Side-chain replacements in a minibinder for a DUF2147 protein

The target was a bacterial DUF2147 domain-containing protein.

Target sequence: MKKILLITTFLFQTIVSAGVSDWSIVNIKGDFWLKKKDSKTLKAKITKRTGKSKVTETKSVGDNYELIIYYAGSAGTFQLIDIYYAVIFDKKKNQFIGDYPWEYKAQEGSKKVDNPKWDISKKVIKINDPQTDLKKTIQLRSN

Starting binder: MEYVFIRRLGGEEADVTVYFDDGVAYYYIDYKGRKRLVRVKAEGEDRELYEALLERVLFFLRD

Predicted complex (target, then binder):
Amino acid sequence: MKKILLITTFLFQTIVSAGVSDWSIVNIKGDFWLKKKDSKTLKAKITKRTGKSKVTETKSVGDNYELIIYYAGSAGTFQLIDIYYAVIFDKKKNQFIGDYPWEYKAQEGSKKVDNPKWDISKKVIKINDPQTDLKKTIQLRSN
Amino acid sequence: MEYVFIRRLGGEEADVTVYFDDGVAYYYIDYKGRKRLVRVKAEGEDRELYEALLERVLFFLRD
């Protein structure tokens, strides 16, 4: 029985994306930045963070782009949600495109919030907010 | 129902008035001189949640 619990814990620990180790969130004079760990200069200011913010996942999009997903803090008093944002990064030009809402995950006992819907291809990212029907389209370079 | 004024701070300023009615938050937004009404389904009166959902709306409205 204890061996099964240890195996379960190990499996959760291995879910971390391989690219997460390349990125950090740092506080510089009260502002929070998403920073590539091995670079002194490659960083972008982020607008949604707390002292607990960290990169939780990365995802490749085609050959040229990466999504860098981070914990952006929690919200609510009576309905508690954890908020995640994704930074779109052009890894060939070393350019940060921007950050966008990724996931609003209800904590245990809280009612769910509809997440932004991401439709991702190598040519385009479409993000749809199902609560408001608001949409964003980001065109991606093919080369 | 209730009238709540929410002013979002950060990189972009917006004037927002919120009205709650029957499980819907109505966000009257004046952003960069553009006026919009946005409807968000809401349950209960959780101001911090509505501020976070407003912030999501503003991310979709930016150029």

All structures and binding effects described here are computed estimates that would need confirming by experiment.

Round 1 made the replacement V57I in the binder's helix, and predicted affinity increased. Both valine and isoleucine rested against target T132 and L134, so the extra carbon may simply have filled that spot better. Although binder K41 lost a backbone hydrogen bond to target Q131, this variant became the template, the design on which further replacements were made.

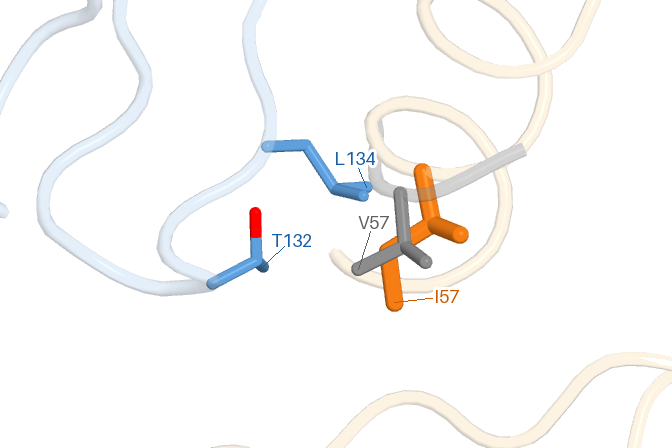
V57I beside target T132 and L134, with the old side chain gray, the new one orange and target residues blue. Here and below, any dashes link polar atoms that lie close in one sampled model; the text counts only contacts that most of the models share.

Round 2, E43P+A52F, was far less likely to bind, by the model. Binder E43 had formed a salt bridge with target K111, while binder A52 had grazed target A75, I83 and Y104. The variant had no reliable placement. Proline removes the charge and restricts the loop, and phenylalanine needs much more room, so either could have been responsible.

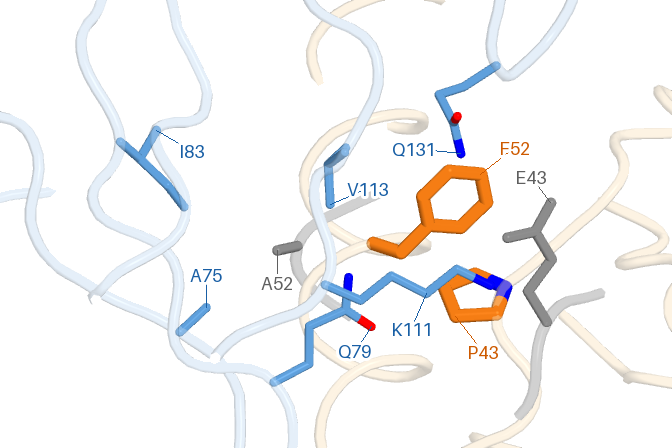
E43P+A52F overlaid on the template pose, near target A75, I83 and K111.

In round 3, F60Q was predicted to destabilize the complex severely. The binder's phenylalanine had lain against target I127, D129, L134, K135 and K136, and with glutamine no convincing bound arrangement emerged. That patch probably suits a nonpolar ring, since even its lysines offer long hydrocarbon stems.

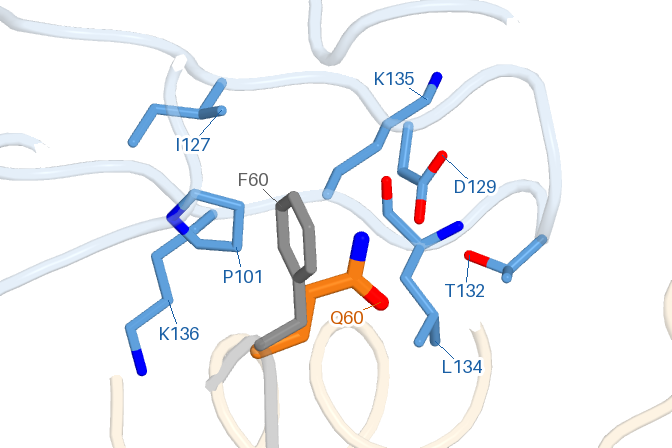
F60Q on the template pose, with target I127, D129, L134 and K136.

Round 4 tried G10N+F60Y, and predicted affinity fell sharply. Binder G10 had made no lasting contact with the target, and the variant's position was uncertain. Tyrosine's hydroxyl may have been hard to accommodate near target I127 and L134, though losing a flexible loop glycine could also have strained the binder.

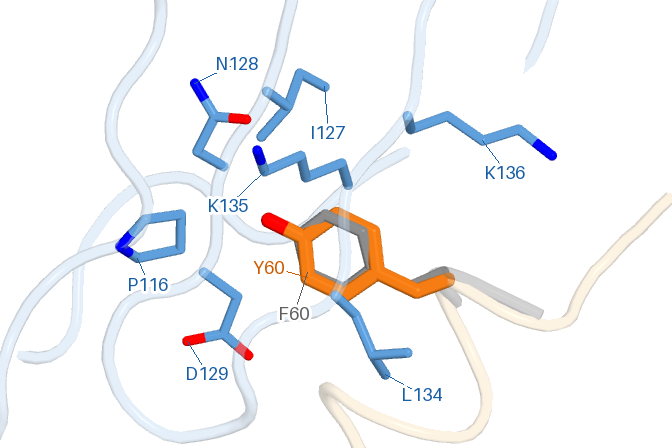
F60Y superimposed on the template pose, near target I127, D129 and L134.

R56N+R62I, in round 5, was far inferior by the score. Binder R56 had made a salt bridge with target D129 and a hydrogen bond to the backbone of target D114. Binder R62 had engaged target D99 through both its charge and its backbone. No dependable pose remained, plausibly because both acidic partners lost their positive counterparts.

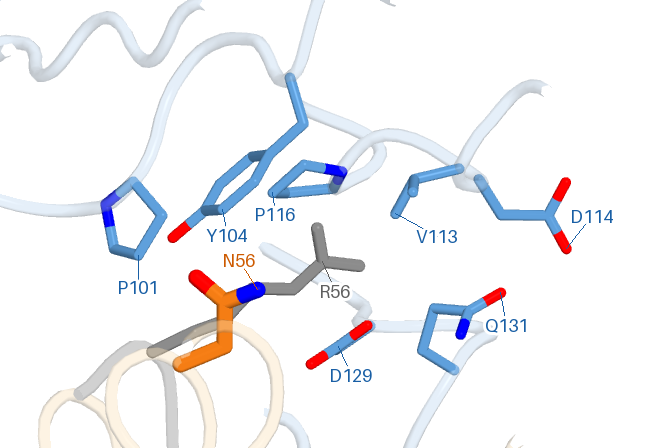
R56N laid onto the template pose, among target Y104, D114, P116 and D129.

Round 6 tested R56M alone, which was expected to reduce affinity greatly. Methionine might have imitated the way the binder's arginine lay against target P101, Y104 and P116, but it cannot form a salt bridge or donate a side-chain hydrogen bond. The lack of a clear pose suggested that a long, greasy chain was not enough.

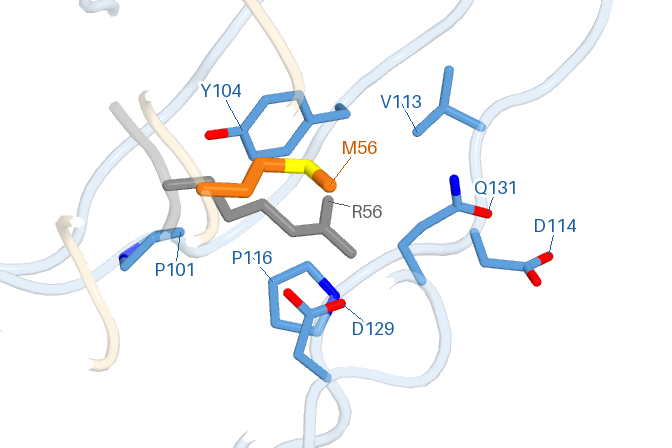
R56M on the template pose, beside target P101, Y104, P116 and D129.

With R56K+F60N in round 7, the design was much less likely to bind, by the model. It could not be placed with confidence. Lysine kept the charge that had faced target D129 but lacked arginine's flat, hydrogen-bonding tip. Because the ring at binder position 60 vanished too, lysine's own effect remained unknown.

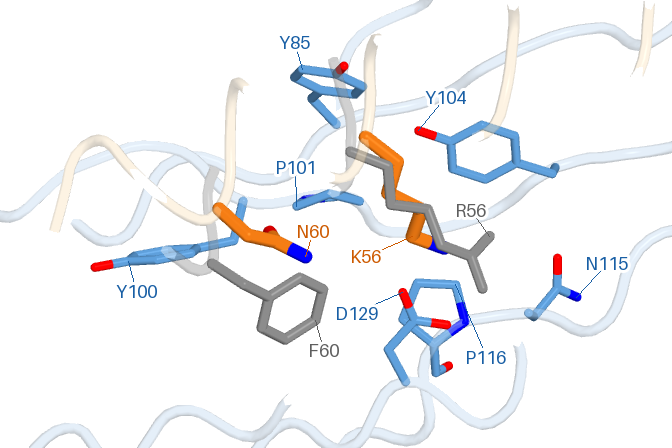
R56K+F60N overlaid on the template pose, with target Y85, P101, Y104 and D129.

Round 8 introduced L61A, and predicted affinity decreased steeply. The binder's leucine had leaned on target L134, whereas alanine made no persistent contact. Hydrogen bonds from binder E55 to target Y85 and from the binder's R62 backbone to target K136 also disappeared. New contacts from binder V40 and K41 to target Q131 apparently did not compensate.

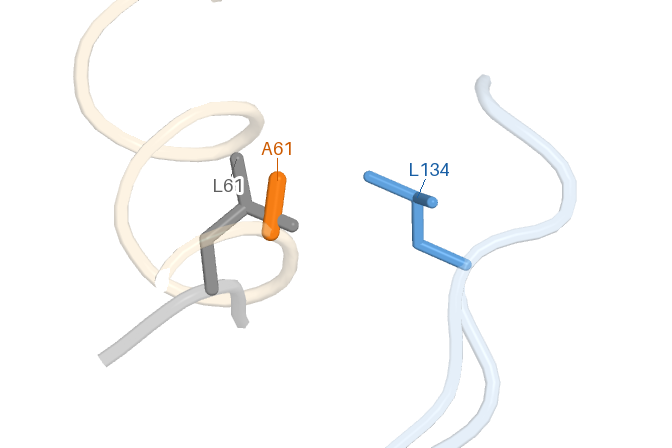
L61A next to target L134.

In round 9, G44L+E55D was predicted to stabilize the complex. Binder E55 had touched target K48 and hydrogen-bonded to Y85, while the shorter aspartate formed a salt bridge with target R49. Binder L44 only brushed target Q79, where glycine had made no regular contact. Elsewhere, binder K41 gained a salt bridge with target D114 and backbone hydrogen bonds with Q131, while binder R62 lost its backbone bond to target K136. The new charge pairs may explain the gain, though neither replacement was tested alone. Both entered the template.

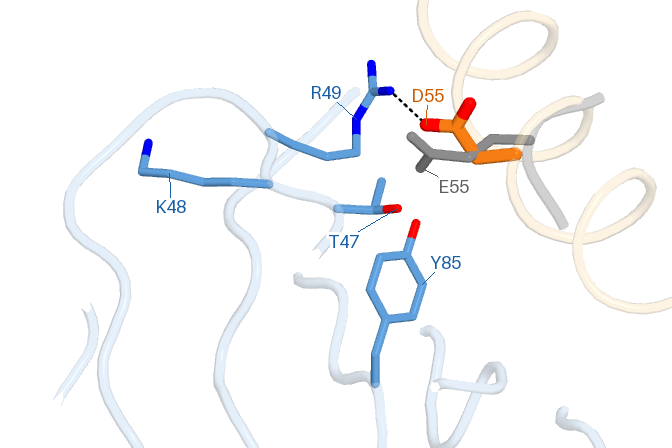
E55D with target T47, K48, R49 and Y85.

Round 10 combined E51D+A52Y and was much inferior by the score. Binder E51 had only skimmed target R49, and the backbone of binder A52 had hydrogen-bonded to target Y104. The variant lacked a trustworthy pose. A large ring where the helix ran so close to the target was one possible cause.

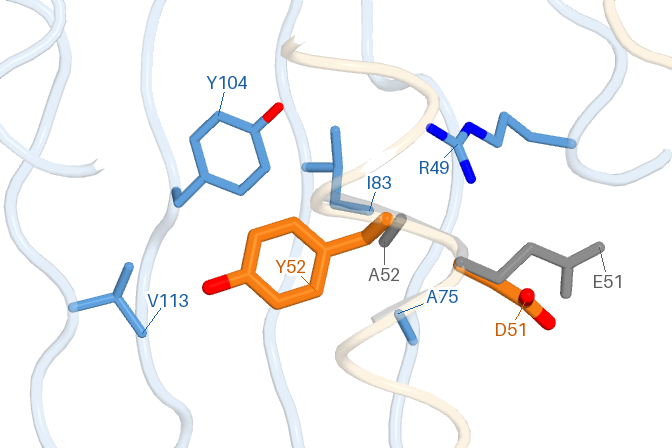
E51D+A52Y near target R49, A75, I83 and Y104.

Predicted affinity dropped heavily with D46Y+F59T in round 11. Binder D46 had hydrogen-bonded to the backbone of target T77, F78 and Q79, a job well suited to a compact carboxylate. Binder F59 had covered target T47, Y85, D99, Y100 and P101. No firm placement was found, and losing either anchor might account for that.

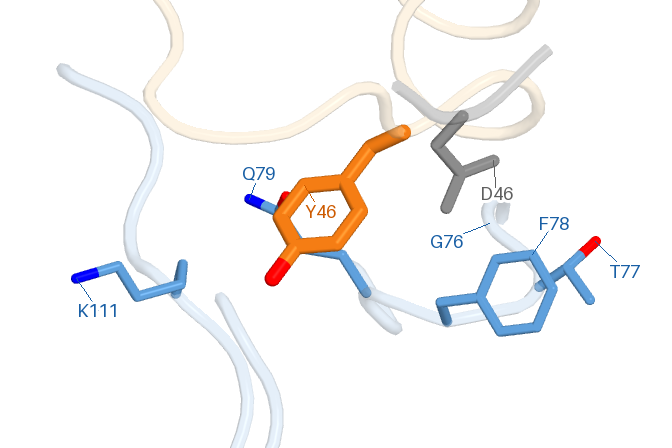
D46Y on the template pose, beside target G76, T77, F78 and Q79.

Round 12, V40Q+R56Y+I57Q, was expected to reduce affinity drastically. Binder V40 and I57 had both offered nonpolar surface to target T132, with I57 also reaching target L134. Both became polar just as the arginine paired with target D129 was removed. With no reliable pose, these effects could not be separated.

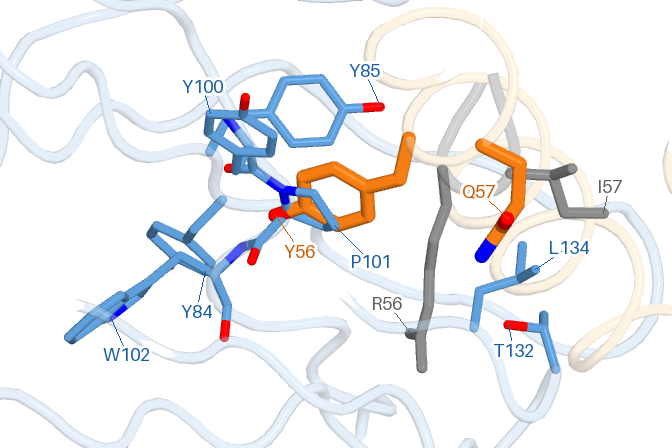
R56Y and I57Q overlaid on the template pose, near target Y85, P101, T132 and L134.

D46H+A52I+I57N followed in round 13 and was predicted to destabilize the complex strongly. The binder gave up the carboxylate that held the target's T77 to Q79 loop, gained bulk near target Y104, and lost a hydrophobic partner for target L134. Any of these could have contributed, and the bound arrangement was unresolved.

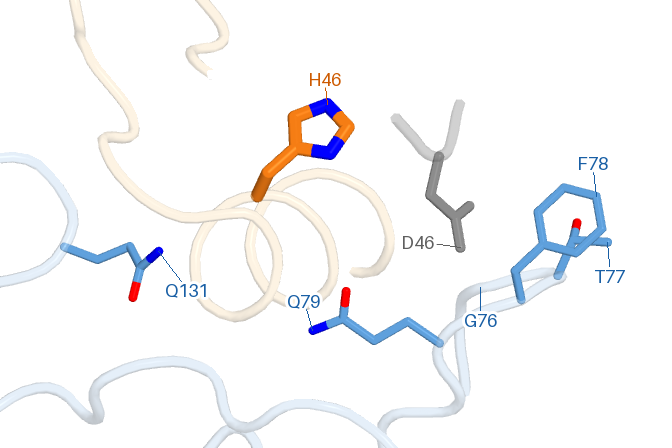
D46H laid onto the template pose, with target G76, T77, F78 and Q79.

Round 14 isolated A52Y, which made the design far less likely to bind, by the model. Tyrosine did settle against target A75, I83 and Y104, and binder R62 regained its backbone bond to target K136. However, target Y104 lost its hydrogen bond with the binder's backbone at 52 and its contact with binder L53, and binder D55 lost its salt bridge to target R49. The ring seems to have gained contacts at its neighbors' expense.

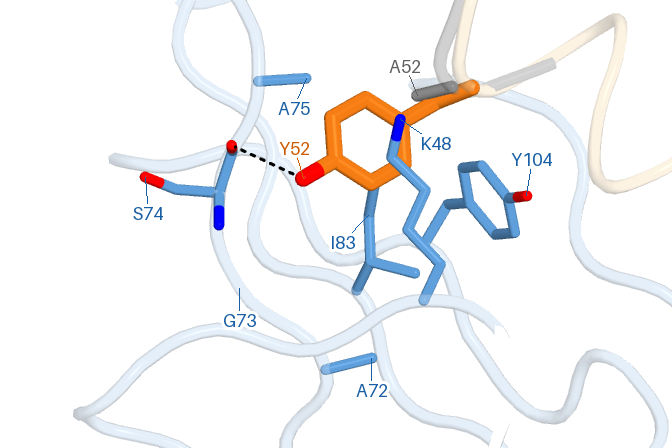
A52Y among target A75, I83 and Y104.

In round 15, R39K+V40A+E48D was expected to enhance affinity. Binder D48 kept glutamate's contact and hydrogen bond with the backbone of target G76, while adding contact with target A75 and a salt bridge to R49. Binder position 39 stayed marginal, and A40 largely withdrew from target T132, which binder V38 now touched. Binder A52 and L53 lost their contacts with target Y104. The added salt bridge was a plausible but unisolated cause, and all three replacements joined the template.

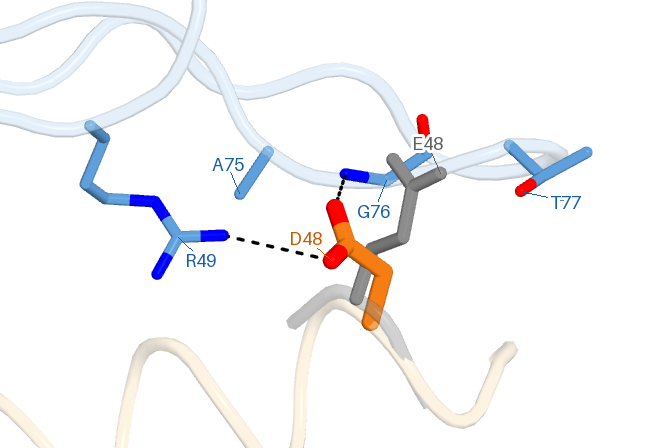
E48D beside target R49, A75, G76 and T77.

Round 16 tried E43W+E45H+D46H, and predicted affinity decreased. Binder W43 traded a backbone hydrogen bond to target K111 for contact with V113 and Q131, and binder H45 let go of target Q79. Binder H46 touched target F78 and Q79 but lacked aspartate's hydrogen bonds. Binder D48 also lost its bonds to target R49 and G76, suggesting that aromatic contact was a poor substitute for this polar network.

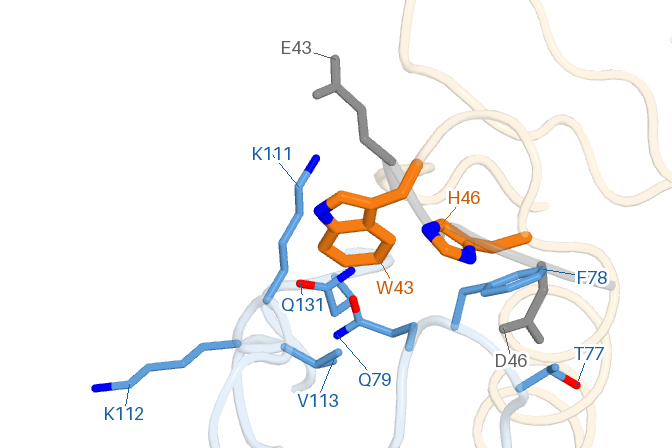
E43W and D46H with target F78, Q79, V113 and Q131.

R56W+F60W, in round 17, came out far inferior by the score. No credible pose was obtained. Tryptophan could not reproduce arginine's salt bridge with target D129, and at binder position 60 it may have been too large for the patch around target I127 and L134.

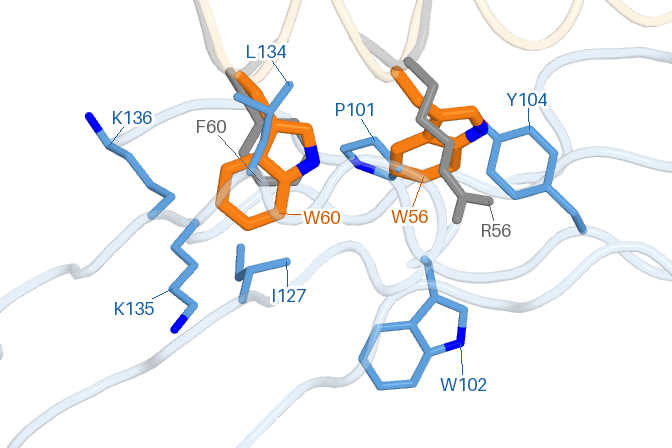
R56W+F60W on the template pose, near target P101, Y104, I127 and L134.

Round 18 made E45D, and predicted affinity was essentially unchanged. The binder's aspartate still touched target Q79 but lost the backbone hydrogen bond to it, which suggested that this bond mattered little. The template kept E45.

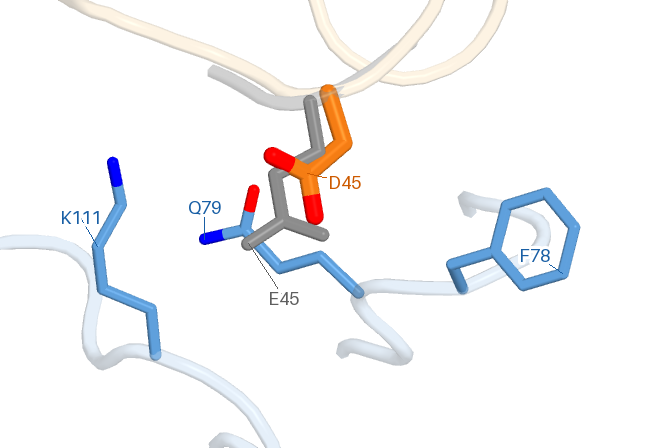
E45D beside target F78, Q79 and K111.

The best design overall came from round 15 and carried R39K+V40A+G44L+E48D+E55D+I57 in place of the starting residues, the last from V57I. It was far more likely to bind than the starting design, by the model, and its interface was predicted with confidence.

Final binder: MEYVFIRRLGGEEADVTVYFDDGVAYYYIDYKGRKRLVKAKAELEDRDLYEALLDRILFFLRD

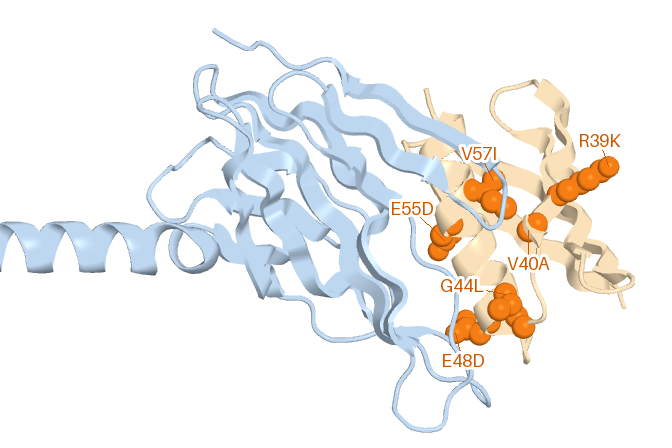
The final complex, with the target pale blue, the binder pale orange and side chains that differ from the start as orange spheres.

For this target, the predictions favored a binder helix with arginine at 56, reaching target D129 and D114, and phenylalanine at 60, lying on target I127 and L134. Every variant that changed either fared much worse. They also favored isoleucine at 57 and leucine over alanine at 61, although binder L61 was not among the final contacts. Binder F59 and R62 engaged the target around D99, but neither was tested alone.

The preferred polar contacts came from short acids: binder aspartates at 48 and 55 paired with target R49, and another at 46 held the backbone of target T77 and F78, though that evidence came from combined replacements. Binder position 45 accepted either acid. The predictions argued against bulk at binder position 52, against stripping the acids from the binder's 43 to 46 loop, and against trading hydrophobic anchors for polar side chains.